# Side-chain changes in a minibinder against a Mycoplasmatota thioredoxin

The target is a putative thioredoxin from Mycoplasmatota.

Target sequence: MKKLKWIDAQKEIETGVVYLEFSVDWCGDCKMQKFVNDQITEHYADNEKIKLIQVDAEEAELFRKKGTRFEVLFVPTHIVMKDGEILFKRFDYTPKEILVEQIDKALAL

Starting binder: QLKKLREQLLRFQNFLTNAKLLIFENEEEFEKMAKEDEDAKRLLKIYNARAGFDHFKFVRLFKRIYPKLKRRFRRYFEENPEVLKMFDEFFKNF

Structure prediction before any mutation:
Amino acid sequence: MKKLKWIDAQKEIETGVVYLEFSVDWCGDCKMQKFVNDQITEHYADNEKIKLIQVDAEEAELFRKKGTRFEVLFVPTHIVMKDGEILFKRFDYTPKEILVEQIDKALAL
Amino acid sequence: QLKKLREQLLRFQNFLTNAKLLIFENEEEFEKMAKEDEDAKRLLKIYNARAGFDHFKFVRLFKRIYPKLKRRFRRYFEENPEVLKMFDEFFKNF
């Protein structure tokens, strides 16, 4: 899973299947999510069709911005995309099984 | 057994997300309530916390003021009846 500056992540999220997580360093749930993020990274280690990207929501200036593309109201925010289309979005701690299900669904499209 | 614990965790987190959404969608009115109600003030402090989110304290405070929230944010719940139903069901088990 790659932590990218927002300007770099913006180039990556428009094509292919992308798991995009918004987080902030002070977020306790984001710290708990790191364990799941490591498991997801390992699960997809040999899959070159999925991009796993983490972005700091405050660096991106997207945290709690109503009416924006991603509406990152709480952290972590989990987004699964294909070719720039948001297919799944969920706030707060999210188990591996939910995220893997949504990523695999996107990969099958 | 693990599946049941995971379902309980997901239900708990779904409650938390929707409770935070109620505050977010009604921030101005909730801030007014917080000037008048100490539990609402403490709950707003947790909602805005940068040092960690105390999940259980948030739930207990929310539960204590929930009757007031239903009256004060009546329109929000009329527009989101599924949220009201979910909160009512959640507090039957807590």
């Amino acid at each position: 899973m790659k932590k990218l500056k927002w300007i770099d992540a913006q180039k990556e999220i428009e094509t292919g299947v992308v798991y995009l997580e918004f987080s902030v360093d002070w977020c306790g749930d984001c710290k708990m999510q790191k364990f799941v993020n490591d498991q997801i990274t390992e699960h997809y280690a040999d899959n070159e069709k999925i991009k796993l990207i983490q972005v700091d929501a405050e660096e991106a200036e997207l945290f709690r911005k109503k009416g924006t593309r991603f509406e990152v109201l709480f952290v972590p925010t989990h987004i699964v995309m294909k070719d720039g289309e948001i297919l799944f979005k969920r706030f707060d701690y999210t188990p591996k099984e939910i995220l893997v299900e949504q990523i695999d669904k996107a990969l099958a499209l | 057994q693990l599946k049941k614990l995971r379902e309980q965790l997901l239900r708990f987190q779904n409650f938390l997300t929707n409770a935070k959404l109620l505050i977010f969608e009604n921030e101005e009115e909730f801030e007014k309530m917080a000037k008048e109600d100490e539990d609402a003030k403490r709950l707003l402090k947790i909602y805005n916390a940068r040092a960690g989110f105390d999940h259980f304290k948030f739930v207990r405070l929310f539960k204590r003021i929930y009757p007031k929230l239903k009256r004060r944010f009546r329109r929000y719940f009329e527009e989101n009846p599924e949220v009201l139903k979910m909160f009512d069901e959640f507090f039957k088990n807590f």

The structures and binding effects here all come from model predictions, so experiments might tell a different story.

Trial 1. F24V is expected to help. In the binder's first helix, F24 lies against the target's K66 and L73. The smaller valine keeps L73, reaches F74 and makes a backbone hydrogen bond with K66, while binder E27 gains a salt bridge to that same lysine. Farther away, binder Q13 picks up target D92 and binder L10 loses target I98. A compact side chain may let the helix settle closer to this target loop. The variant becomes the parent, the design on which further changes are made.

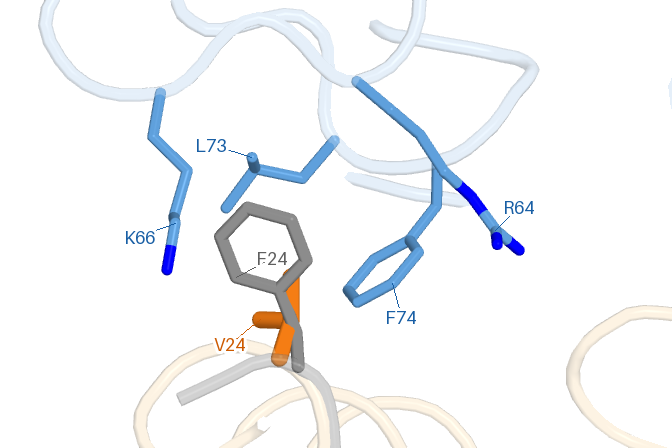
F24V beside target R64, K66, L73 and F74, with the old side chain in gray, the new one in orange and target residues in blue. The close-ups each come from a single predicted structure, whose polar contacts are dashed; the text goes by what most predictions agree on, which may be fewer bonds.

Trial 2. With R6K and H55F, computed binding goes down. R6, early in the first helix, forms a salt bridge with target E97, which the shorter lysine hardly reaches. In the fourth helix, H55 only grazes target D29, and phenylalanine finds no lasting partner. Binder Y47 also loses its backbone hydrogen bond to target R64. Either change could be responsible, and neither is kept.

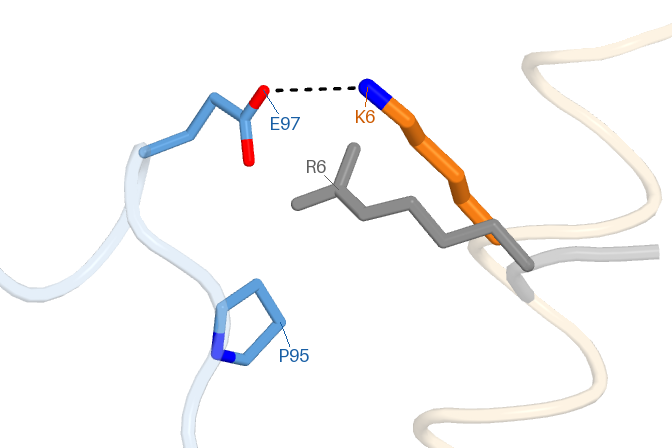
R6K with target P95 and E97.

Trial 3. R50G is predicted to be deleterious. From a binder loop, R50 rests against target W26 and pairs its charge with E58. Glycine has no side chain for either job and just brushes W26. Binder V24 also loses target L73, and Y47 its backbone bond to R64, suggesting that the arginine steadies the surrounding interface. The parent stays.

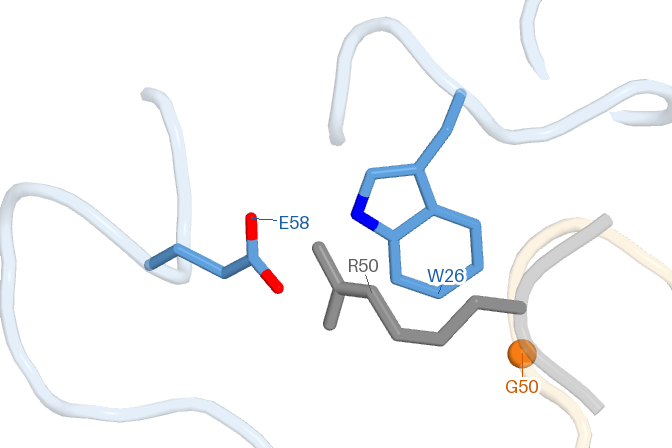
R50G with target W26 and E58.

Trial 4. The variant with R6E and K20R is a poorer predicted binder. E6 touches target P95, but puts a negative charge beside E97 where there had been a salt bridge. In the middle of the first helix, R20 preserves the lysine's contact with target F74 and its salt bridge to D92. Binder Q13 gains a hydrogen bond to the backbone of target Y93. Charge repulsion is the likelier culprit, though the changes are not tested separately. Both are dropped.

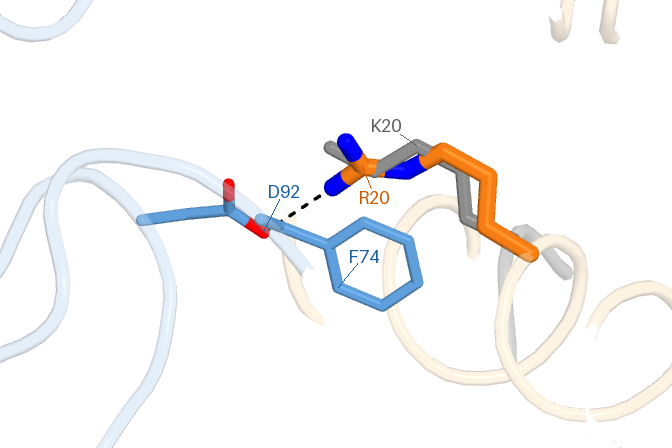
K20R with target F74 and D92.

Trial 5. L21Q together with N48K is expected to hurt badly. L21, in the first helix, sits against the target's aromatic F74 and F91, while N48, in the third, makes only glancing contact with R64. The variant cannot be placed on the target with confidence, so its contacts are unknown. A polar group in a hydrophobic patch and a positive charge near an arginine are both plausible liabilities. The parent is retained.

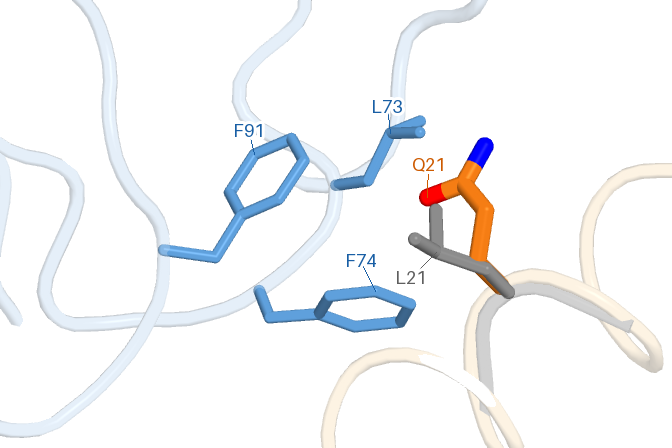
L21Q laid onto the earlier design's pose, with target L73, F74 and F91.

Trial 6. K20I and L21F send computed binding sharply down. The binder takes up a different pose, with I20 against target R64, L73 and F74, and F21 against K66, E71 and L73. Position 20 thus gives up its salt bridge to D92, and position 21 leaves F74 and F91. Losing the charge or enlarging the leucine might each unsettle the original arrangement. The pair is discarded.

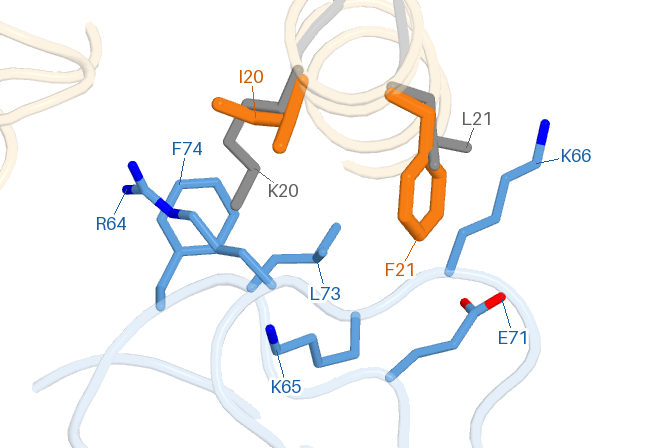
L21F and K20I, with the old binder laid onto the new pose, near target R64, K65, K66, E71, L73 and F74.

Trial 7. Q13R is predicted to be neutral. In the parent, this first-helix glutamine touches target D92. Arginine instead lies along Y93 and forms a salt bridge with D29. The new charge pair may only just repay the cost of ordering a long side chain and stripping away its water. Q13 stays.

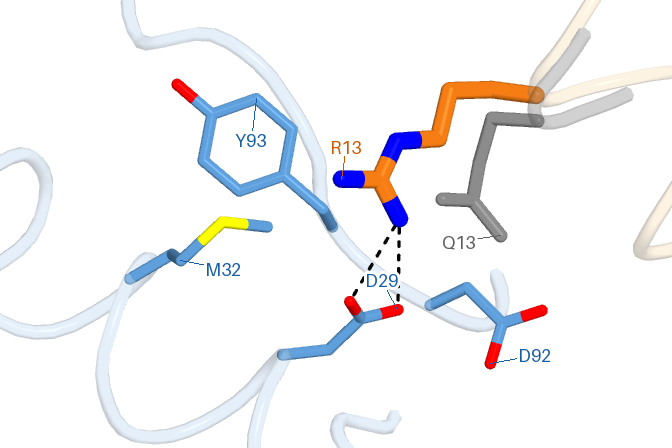
Q13R with target D29, M32, D92 and Y93.

Trial 8. V24Q lowers computed binding. Glutamine still meets target L73 and F74, but the backbone hydrogen bond to K66 disappears, as does the one between binder Y47 and target R64. Like the original phenylalanine, glutamine is larger than valine and lacks the K66 bond, which fits a preference for something compact here. Valine remains.

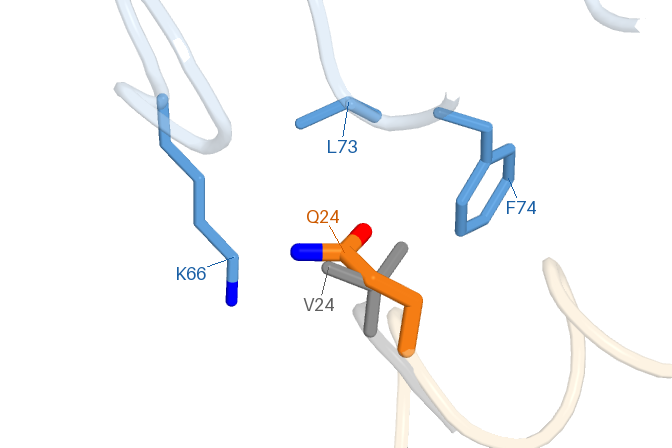
V24Q with target K66, L73 and F74.

Trial 9. Q13L with Y47L gives a better predicted binder. L13 moves from the glutamine's partner, target D92, to Y93, whose ring suits a nonpolar neighbor. In the third helix, L47 gives up the tyrosine's packing against target R64 but keeps the backbone hydrogen bond to it and the contact with F74. The gain cannot be assigned to either leucine alone, and both pass into the new parent.

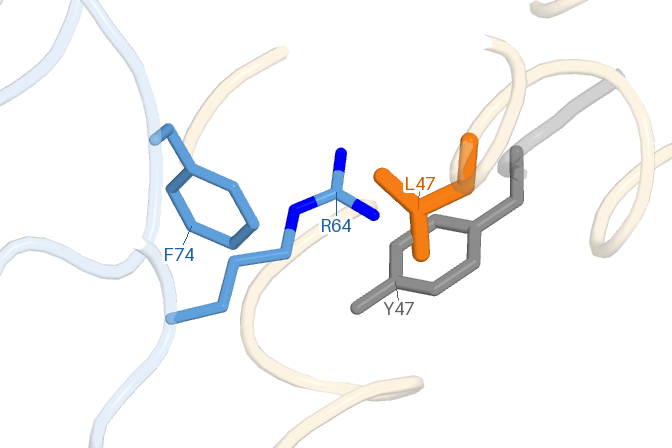
Y47L with target R64 and F74.

Trial 10. The combination of N14S and R50K is expected to hurt. N14, in the first helix, hydrogen-bonds to target R90, and the shorter serine scarcely reaches it. K50 keeps both the W26 contact and the E58 salt bridge, though binder L47 slips off target F74. The lost hydrogen bond may matter, as may the loss of arginine's broad, flat tip beside the tryptophan. Neither change is adopted.

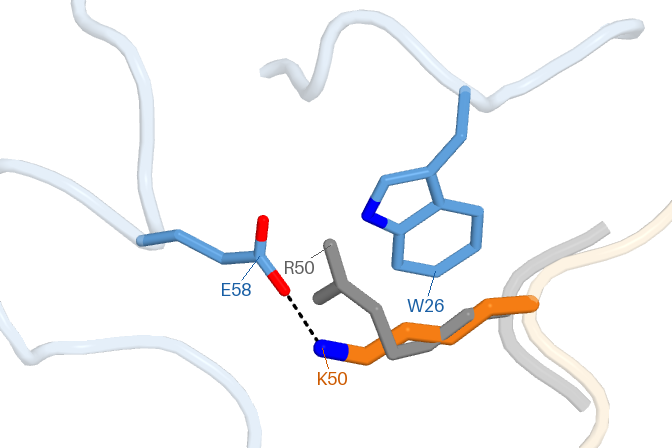
R50K with target W26 and E58.

Trial 11. N14I and L47E are predicted to be strongly deleterious. Isoleucine cannot replace the asparagine's hydrogen bond to target R90. E47 gains a salt bridge with target R64, but loses the backbone bond to it and the contact with F74, and binder N48 loses its own hydrogen bond to R64. The new charge pair seems poor compensation for all this. The parent stands.

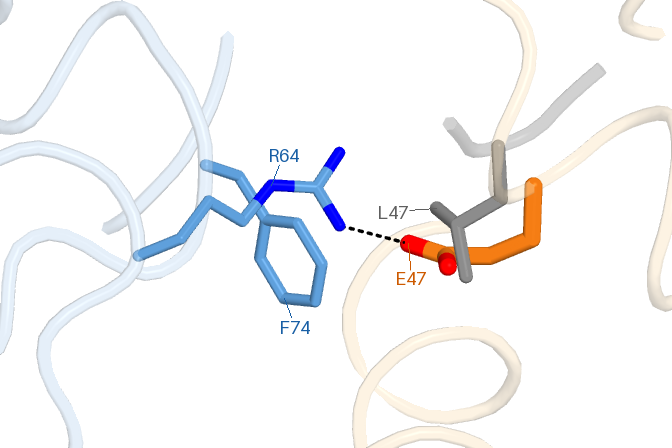
L47E with target R64 and F74.

Trial 12. Computed binding falls steeply with L10F and N48D. In the first helix, position 10 leaves target P95 as the bulkier ring meets R90 and I98. D48 turns a hydrogen bond with target R64 into a salt bridge, and binder L47 loses F74. The ring may nudge the helix out of place, or the acid may disturb the fit around R64, but the trial cannot say which. Both are set aside.

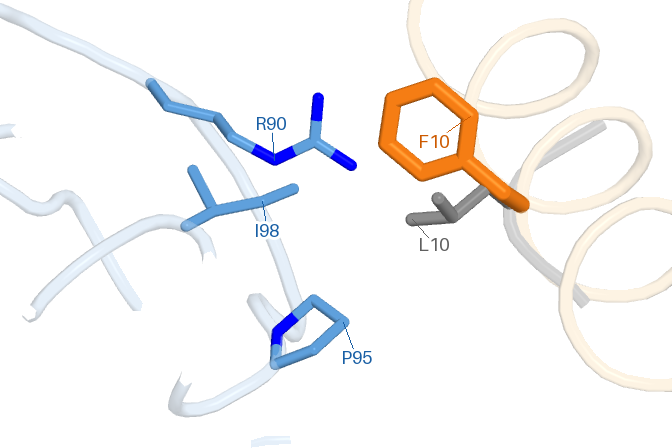
L10F with target R90, P95 and I98.

Trial 13. R6H plus T17M makes a much poorer predicted binder. In this parent R6 is only loosely in touch with target E97, whereas H6 contacts both P95 and E97, and binder L13 gains P95 too. Midway along the first helix, M17 keeps the threonine's contact with target F91 but has no hydroxyl to bond with D92. That lost bond, or methionine's extra length, is the more obvious suspect. The parent is unchanged.

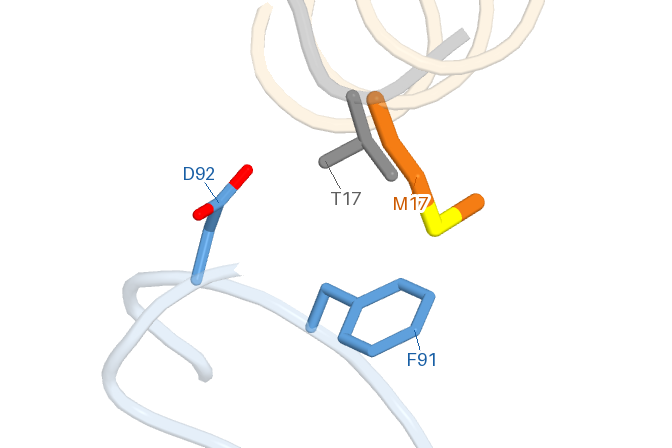
T17M with target F91 and D92.

Trial 14. L21Y and E27A are expected to hurt considerably. Tyrosine keeps target F91 but trades F74 for L73. In the second helix, alanine removes the E27 salt bridge to target K66, although binder V24 now leans against that lysine. A poorly fitting ring and a missing charge pair could both contribute. Neither goes forward.

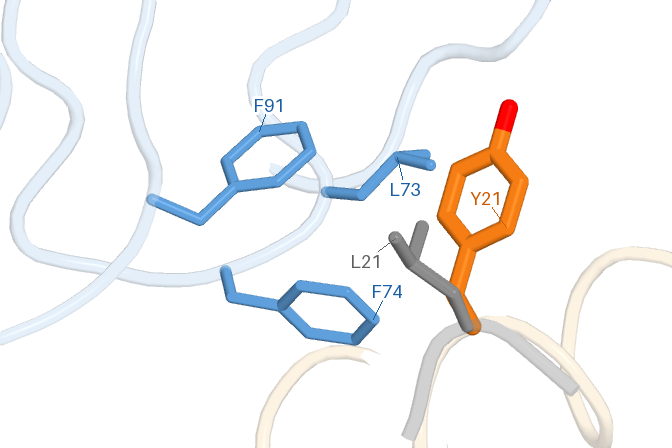
L21Y with target L73, F74 and F91.

Trial 15. With L21I and R50Q, computed binding drops a long way. Isoleucine still meets target F74 and F91, and Q50 still meets W26, but the E58 salt bridge is gone. Binder V24 also loses target L73, and L47 loses F74. Beyond the missing charge, isoleucine's branching close to the backbone might alter how the helix sits. The parent is kept.

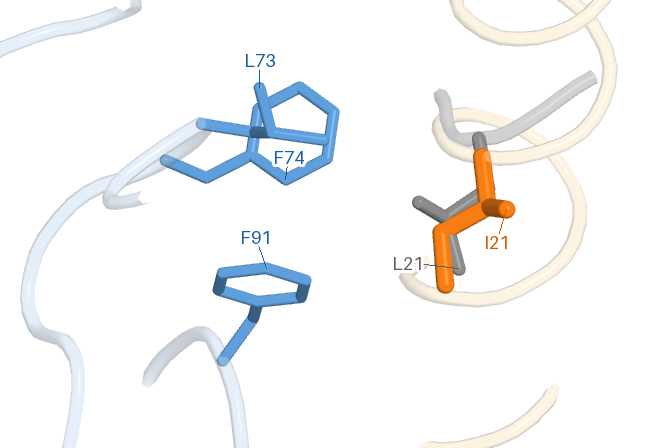
L21I with target L73, F74 and F91.

Trial 16. N14D leaves computed binding about where it was. The hydrogen bond to target R90 becomes a salt bridge through a side chain of nearly the same shape. The added attraction may be offset by the cost of taking a charge out of water. N14 stays.

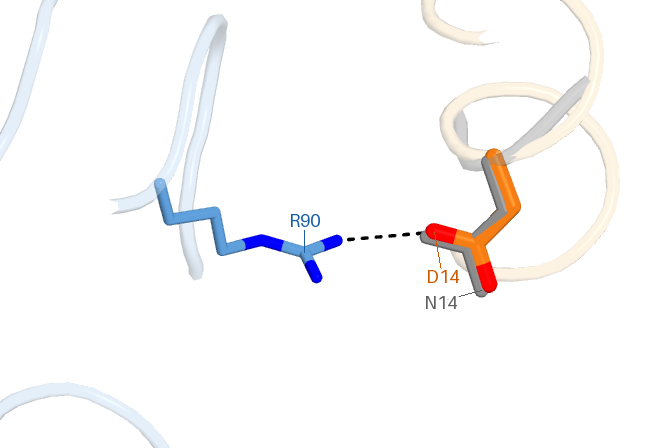
N14D with target R90.

Trial 17. R50L is predicted to be deleterious. Leucine keeps target W26 and adds F63, but cannot pair with E58. Because this change comes alone, it suggests that extra hydrophobic contact does not make up for the arginine's salt bridge. R50 is retained.

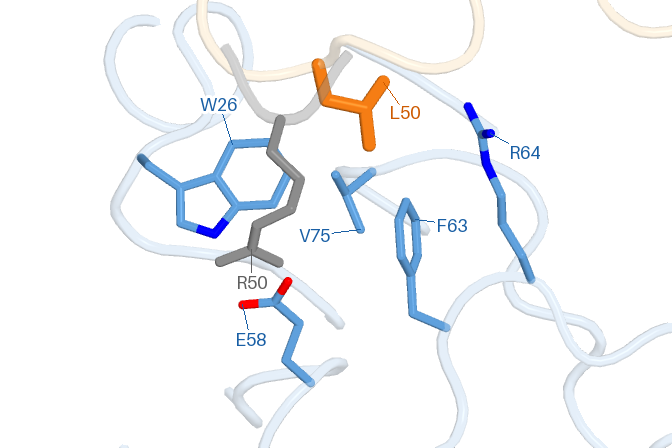
R50L with target W26, E58, F63, R64 and V75.

Trial 18. R6W with L47V is expected to help. Where arginine had little hold on target E97, tryptophan lies against both P95 and E97, and binder L13 takes over the P95 contact from L10. V47 loses target F74 but preserves the backbone bond to R64. A broad ring against proline is a plausible benefit. Still, histidine reached the same residues in trial 13 with a very different result, so the contacts alone do not explain the gain, and valine may share the credit. This becomes the parent.

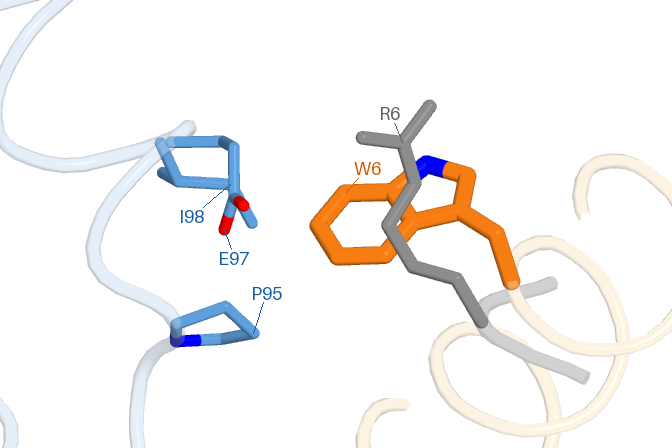
R6W with target P95, E97 and I98.

Trial 19. The variant carrying L21Y and R50I is a far poorer predicted binder. Y21 touches target L73 and leaves both F74 and F91. I50, like leucine before it, meets W26 and F63 while forfeiting the E58 salt bridge. Both sites lose their earlier partners in some measure, so the cost may be shared. The variant is dropped.

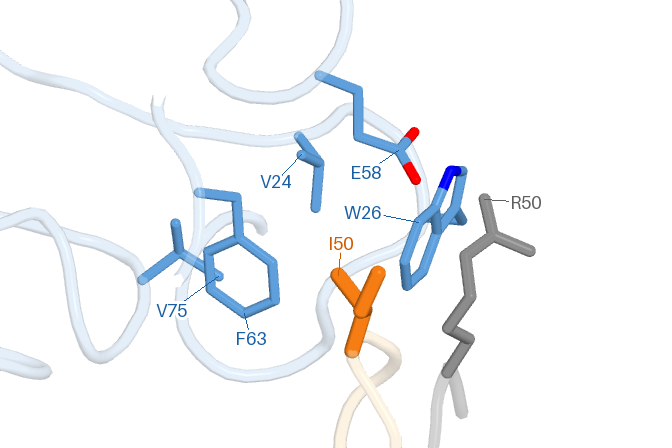
R50I with target V24, W26, E58, F63 and V75.

The best design comes from trial 18 and differs from the start by R6W, Q13L, F24V and Y47V. It is a much better predicted binder than the starting design, and its interface is modelled with confidence.

Final binder: QLKKLWEQLLRFLNFLTNAKLLIVENEEEFEKMAKEDEDAKRLLKIVNARAGFDHFKFVRLFKRIYPKLKRRFRRYFEENPEVLKMFDEFFKNF

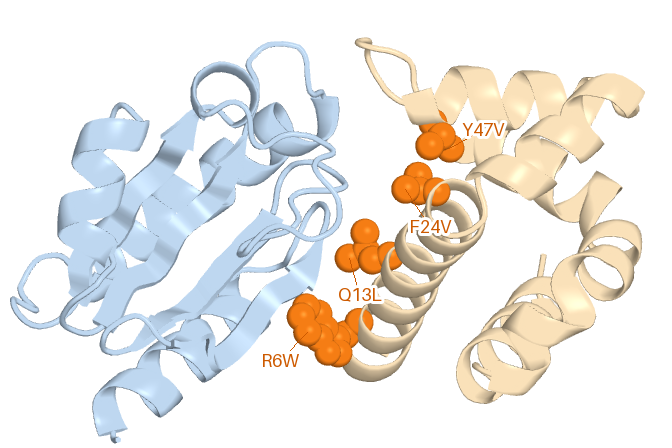
The final complex, with the target in pale blue, the binder in pale orange and the side chains that differ from the start as orange spheres.

So what does this target want? The predictions favor a first helix that brings nonpolar side chains to the target's rings: W6 at P95, L13 at Y93 and P95, and L21 at F74 and F91. A compact valine suits position 24, beside target F74 and the backbone bond to K66. W6 and L13 each arrived with a second change, so their individual worth is less certain. Every variant that replaces L21 has much lower computed binding, though each also carries another change.

Polar contacts hold the same helix in the models. Binder T17 and K20 both engage target D92 while resting on F91 and F74 respectively, and position 14 can meet R90 with either asparagine or aspartate. Elsewhere, the predictions favor arginine at 50, which both covers target W26 and pairs with E58. They also favor a modest nonpolar residue at 47 that keeps the backbone bond to R64, with N48 hydrogen-bonding alongside. H55 adds a hydrogen bond to target D29.

The clearest things to avoid are a longer side chain at 24 and the loss of the positive charge at 50. Paired changes also argue against an acid at 6 next to target E97, acids at 47 or 48, a ring at 10, a ring or polar group at 21, and giving up the bonds to D92. A new salt bridge is no guarantee of progress: those added by single changes at 13 and 14 leave predicted binding about the same.